Mutating a minibinder against the ATP synthase epsilon chain

The target was the ATP synthase epsilon chain from Planctomycetota.

Target sequence: MAQSKGIELVVVTPERQVLSQTVHSVVIPAHDGELGVLPGRASLMCELGIGQLRYSDAAGEHRLFIDGGFAQVHQNSVAVLTTRALSSGEITDDLIRGEESAESGAAARPAAQRQLAHRRVSVMRALRPTRR

Starting binder: SIEDLKKRLERIAAAGSEEARIMAKFLIRVVEKNPSLALKVVELYEKFVGDTDLGEIVRLMKEAVEAN

In silico complex, binder last:
């Protein structure tokens, strides 16, 4: 087949498979920046940062909060292994407040851990749907 | 023998390649929360073969599934 094929995207947390779908494109939140995946990309494995997983299909662009982890890219497949993957509808004010409270209580932790906590809240706020 | 599997994964988490260490830590959590999902994770990894530390993880997970 010379036709462009989709990318098989699978997202897994320790508790469940969050997503398994053929998509047109994927942008993963690699540790050191965003990494775009299109069909035919060379195989690789990379560590994920805290950020957005973005993917597109016929309905448009979709986004998931990713809380670190690991991604594997092979041909037309992307597997994302993360501790948490949340859609915008799953991100509530209570969840963000819980993250803020837990991170405030970590004042004795290394500064890098406090930066990660700040990053989680920042990404969650960016993904939260506008209340109407 | 979930405890034995965790001990083996912990050794990989301490001494493996960076990728294998990260995967071992993830799988410890999977085994604790949802052991049946562990095989799905192993199947995803089989597509990316070539790392001996990762191959050991695949073997350990298959053994754990068979034991249950």

All structures and changes in binding reported here were predicted, not measured.

Candidate 1 carried L37M and K47W in binder helix 3. Predicted target engagement was comparable to that of the starting design, which remained the template, the best design so far. Binder M37 kept target R16 and traded target P14 and E15 for V12. Binder W47 lay against target H74 but lost the lysine's hydrogen bonds to target H74 and S77. New packing may have offset the losses.

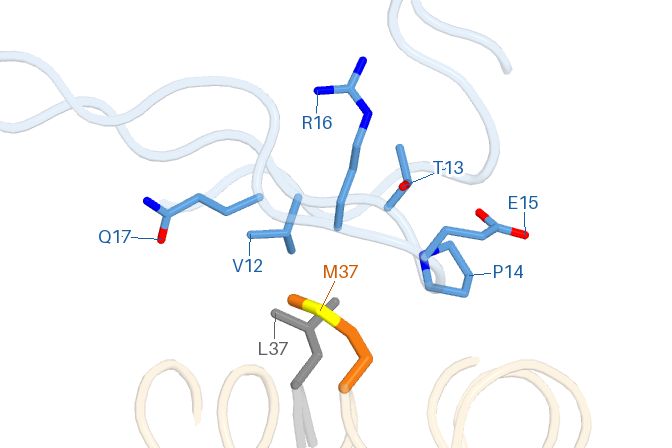
L37M near target V12 and T13 to Q17, with the old side chain gray, the new one orange and target residues blue. Dashes in these pictures mark polar contacts in a single prediction; the description keeps to bonds found in a majority of the models.

Versus the template, K40R in helix 3 was predicted to bind worse. The lysine had only grazed target Q17, and the candidate could not be placed reliably, so the contacts did not explain the decline.

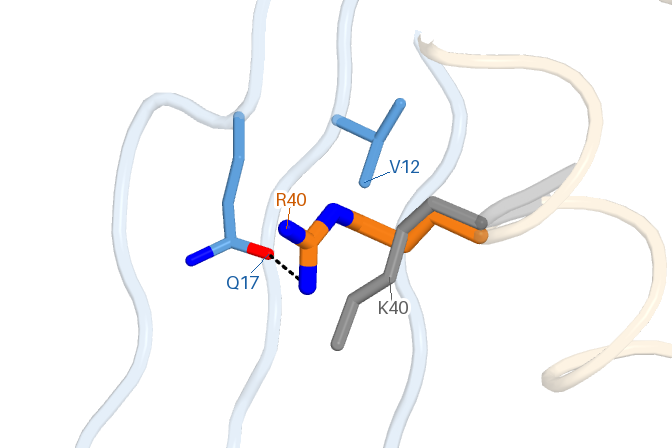
K40R beside target V12 and Q17.

Introducing I22K and K33R in helix 2 with Y45F in helix 3 gave tighter predicted binding, and this became the template. Binder K22 still rested on target F70 and added a salt bridge to target E47. Binder R33 turned a glancing contact into a salt bridge with target E15. Binder F45, lacking the hydroxyl, kept target M45, Q72 and L81 and added A79. Both charge pairing and nonpolar packing plausibly helped, but no mutation was tested alone.

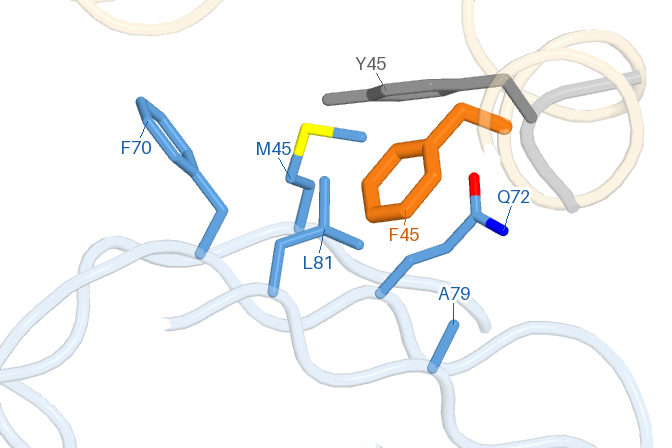
Y45F among target M45, F70, Q72, A79 and L81.

With L60K in helix 4, the modelled binder far outbound the template and replaced it. Neither side chain held a lasting target contact. Elsewhere, binder E19 and M23 gained target M45 and binder R33 gained target P14, while some other helix 2 packing was lost. The effect was presumably indirect, and these shifts did not clearly account for its size.

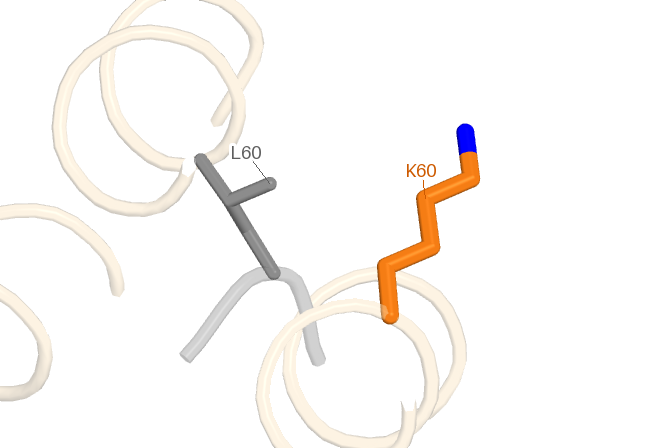
L60K, with no target residue near enough to draw.

Once K47P was made, binding was expected to fall far below the template's. Binder K47 had formed a salt bridge with target E8 and a backbone hydrogen bond to target H74, whereas proline merely leaned on that histidine. Having neither a charge nor a backbone NH, proline may have both removed an anchor and distorted helix 3.

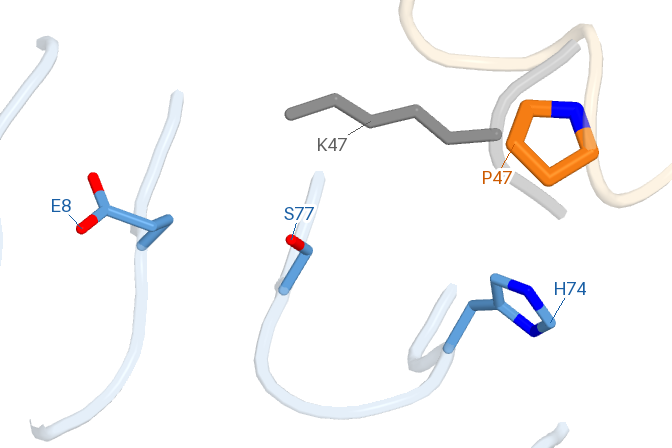
K47P near target E8, H74 and S77.

Candidate 6 combined M23I, V30Y and L44M. Predicted engagement was greatly reduced, and no reliable binding arrangement emerged. In the template, binder M23 had touched target M45, binder V30 target P14, and binder L44 target V10 and A79. Reshaping any of these nonpolar contacts could have spoiled the fit.

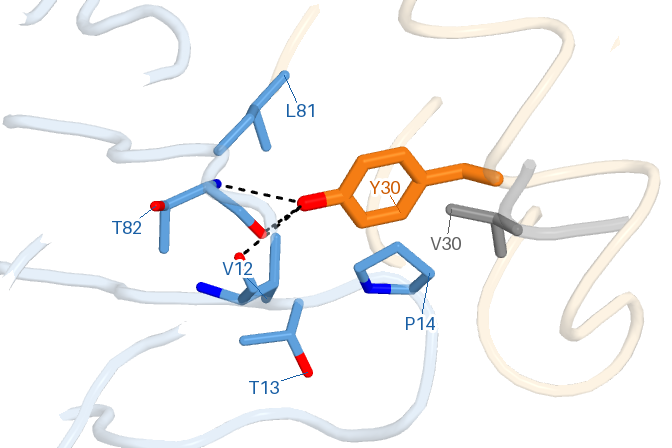
V30Y near target V12, T13, P14, L81 and T82.

Against the template, L37P was predicted to bind far worse. Binder L37 had rested against target R16, and the proline variant had no dependable placement. Since methionine had been tolerated here in candidate 1, disruption of helix 3 seemed likelier than a strict need for leucine.

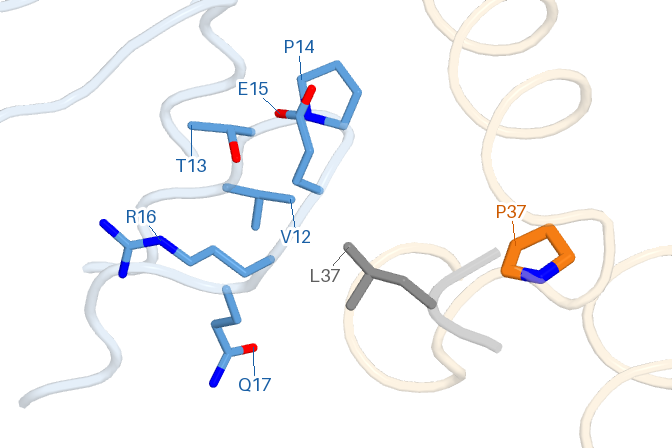
L37P laid onto the template's pose, near target V12 and T13 to Q17.

Introducing R21E in helix 2 tightened predicted binding, and the mutation was carried forward. Neither the arginine nor the glutamate touched the target consistently, so contacts offered no explanation. The charge reversal might have acted within the binder or over a longer range.

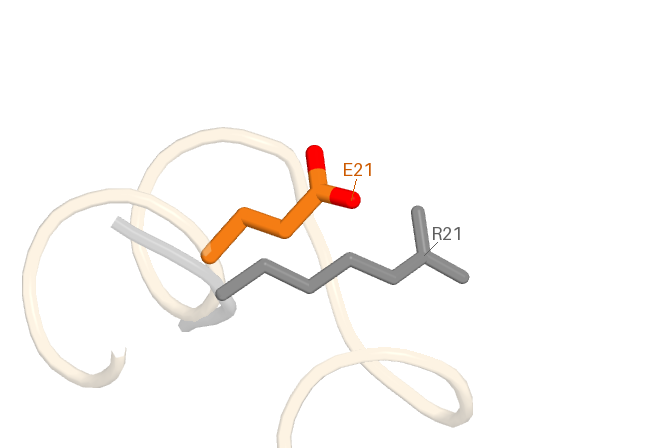
R21E, with no target residue close enough to show.

With V30Y alone in place, the binder was predicted to underperform the template badly, and its position became uncertain. The compact valine had sat against the loop residue P14 of the target, where a tyrosine ring probably lacked room. This mutation could have sufficed to sink candidate 6, although that did not clear the other two.

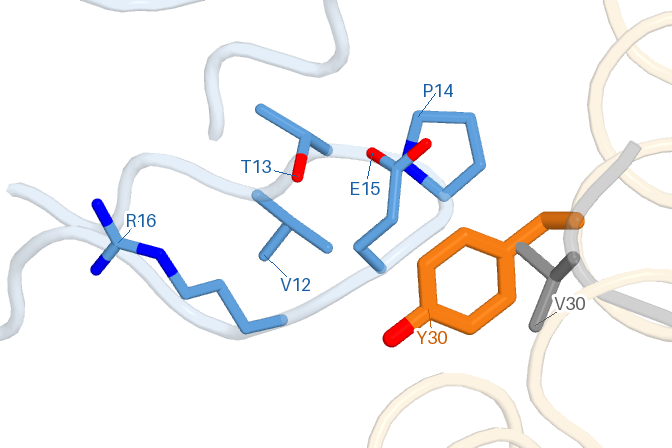
V30Y laid onto the template's pose, near target V12, T13, P14, E15 and R16.

Once L44F and K47A were combined, binding was expected to decrease sharply, and no trustworthy complex was obtained. In this template, binder L44 only brushed target V10, V12 and Q72, and binder K47 brushed target H74. A rigid ring may have crowded the target's strands, but such light contacts left the cause open.

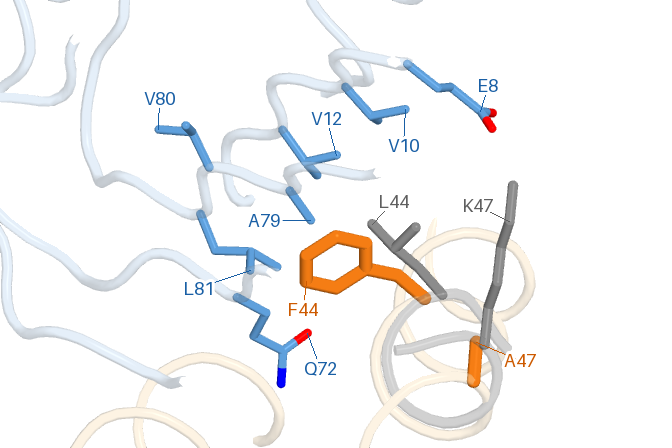
L44F and K47A laid onto the template's pose, near target E8, V10, V12, Q72 and A79.

Candidate 11 carried F48M in helix 3. Predicted engagement was about level, and the template stayed. Methionine retained the ring's contacts with target Q72, S77, V78 and A79, reached target V73 and H74, and made a backbone hydrogen bond to target Q72. The ring appeared dispensable, but a wider footprint brought no evident gain.

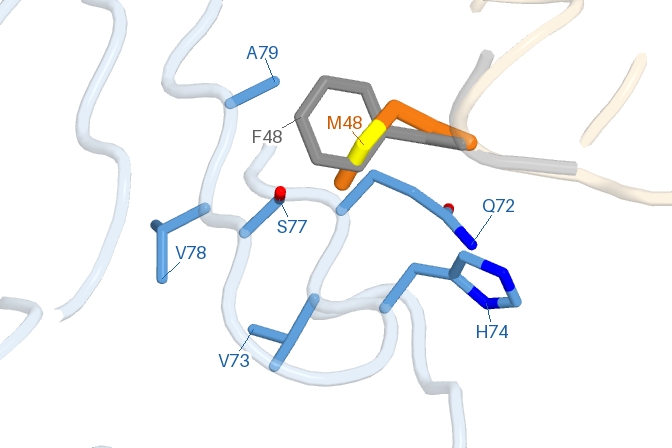
F48M among target Q72, V73, H74, S77, V78 and A79.

Versus the template, F45M with F48N was predicted to bind better, and both were kept. Binder M45 gave up target F70, stayed on target L81 and gained a backbone hydrogen bond to target Q72. Binder N48 kept target Q72 and exchanged broader packing for a hydrogen bond to target S77. Binder M23 also reached target Q72, and binder L44 target V12. Slimmer side chains may have let helix 3 settle against this partly polar patch, though neither mutation could be credited separately.

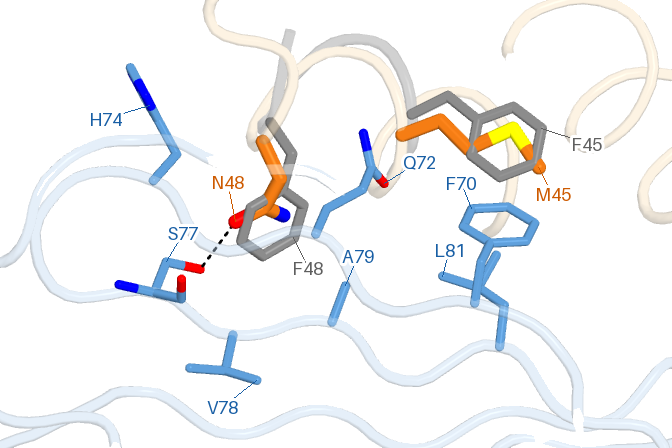
F45M and F48N near target F70, Q72, H74, S77, A79 and L81.

Introducing F26Y and M45L into the binder gave much looser predicted binding. Binder F26, in helix 2, had nestled among target V12, T13, P14, F70, L81 and T82. Tyrosine kept most of that packing and hydrogen bonded to the backbone of target V12 and T82. Binder L45 touched target F70 and L81 but lost the hydrogen bond to target Q72, and binder N48 lost its bond to target S77. The new bonds apparently did not make up for the disturbance.

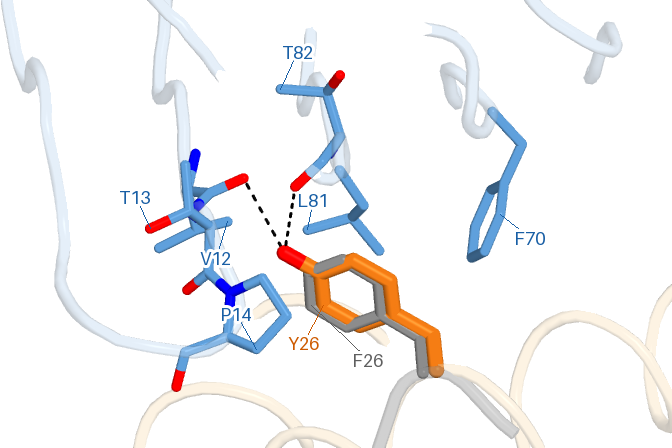
F26Y among target V12, T13, P14, F70, L81 and T82.

With F26L and V41W in place, the modelled binder fell far short of the template and found no convincing position. Leucine probably underfilled the phenylalanine's site. In helix 3, binder V41 had only skimmed target L81, but that did not mean there was space for tryptophan. Either mutation could have been responsible.

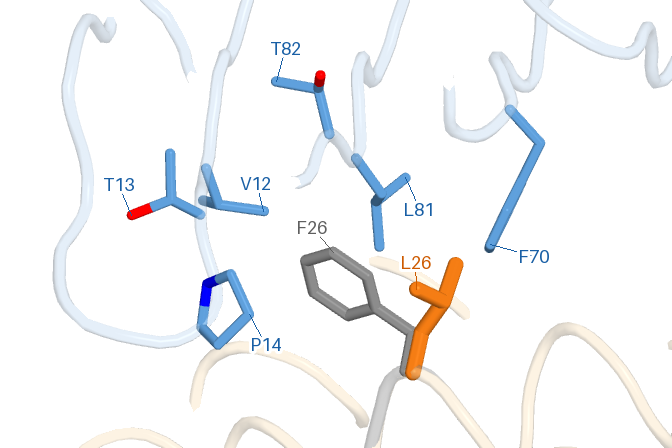
F26L laid onto the template's pose, among target V12, T13, P14, F70, L81 and T82.

Once the binder carried M23A, M45L and N48K, binding was expected to drop steeply. Binder M23 had spanned target M45, F70 and Q72, whereas alanine scarcely reached target F70. Binder L45 again lacked the hydrogen bond to target Q72, and binder K48 touched that glutamine without bonding to target S77. Lost packing and lost hydrogen bonds may both have contributed.

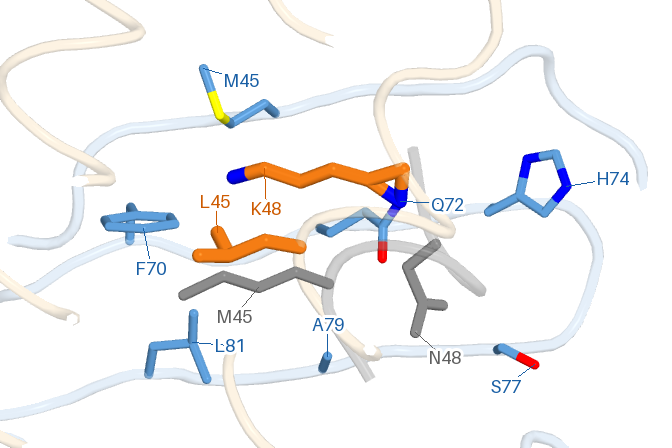
Binder N48K and M45L near target M45, F70, Q72, S77 and L81.

Candidate 16 carried F26S alone. Predicted engagement was greatly reduced, with no reliable bound arrangement. A small polar serine presumably could not cover the largely nonpolar surface that the ring had occupied between target P14, F70 and L81.

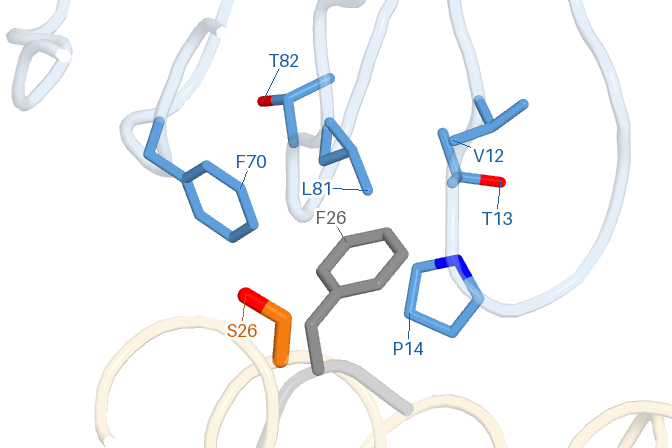
F26S laid onto the template's pose, near target V12, P14, F70, L81 and T82.

Against the template, F26Y alone was predicted to bind worse. Tyrosine again bonded to the backbone of target V12 and T82, but its packing shrank to target P14, L81 and T82, and binder M23 lost target Q72. Burying and accommodating the hydroxyl probably cost more than its bonds returned. The decline was milder than with binder M45L alongside, suggesting that the leucine had added harm.

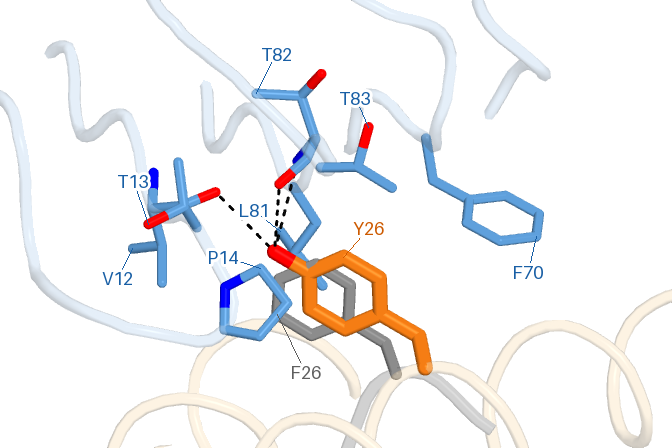
F26Y among target V12, T13, P14, F70, L81, T82 and T83.

Introducing F26T with R33K gave far looser predicted binding and an uncertain placement. Threonine removed the ring, while lysine kept the charge of binder R33 but not necessarily its salt bridge to target E15 or contact with target P14. Given F26S, the missing ring was the likelier cause, although R33K was not isolated.

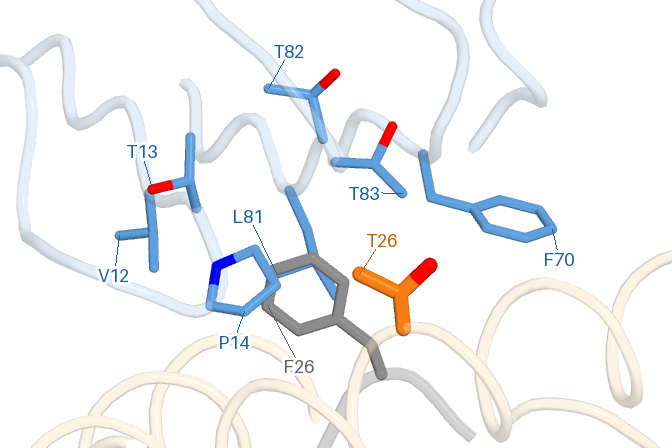
F26T laid onto the template's pose, near target V12, P14, F70, L81 and T82.

The best design overall was candidate 12, which differed from the start by R21E, I22K, K33R, Y45M, F48N and L60K. It was predicted to bind far better than the starting binder, with a confidently modelled interface.

Final binder: SIEDLKKRLERIAAAGSEEAEKMAKFLIRVVERNPSLALKVVELMEKNVGDTDLGEIVRKMKEAVEAN

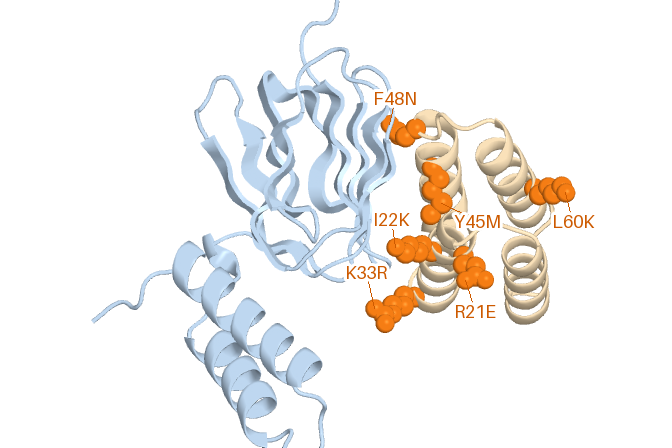
The final complex, with the target pale blue, the binder pale orange and side chains that differ from the start as orange spheres.

The predictions favored a closely fitted nonpolar center built around phenylalanine at binder position 26, lying between target V12, P14, F70 and L81. Around it they favored a compact valine at binder position 30 against target P14, and the best design retained aliphatic side chains at binder positions 23, 37 and 44. On helix 3, they preferred the pairing of binder M45, against target L81 and Q72, with a small polar N48 bonded to target S77. At the edges, positive side chains at binder positions 22, 33 and 47 met target E47, E15 and E8, respectively. Binder E21 and K60 were also favored, despite having no lasting target contact.

The predictions disfavored shrinking or hydroxylating binder F26, tyrosine at binder position 30, arginine at 40 and proline at 37 or 47. Leucine at binder position 45, replacements of M23 or L44, and tryptophan at 41 also looked risky, though they were tried only alongside other mutations. Extra hydrogen bonds did not improve predicted binding when they came at the expense of the central packing.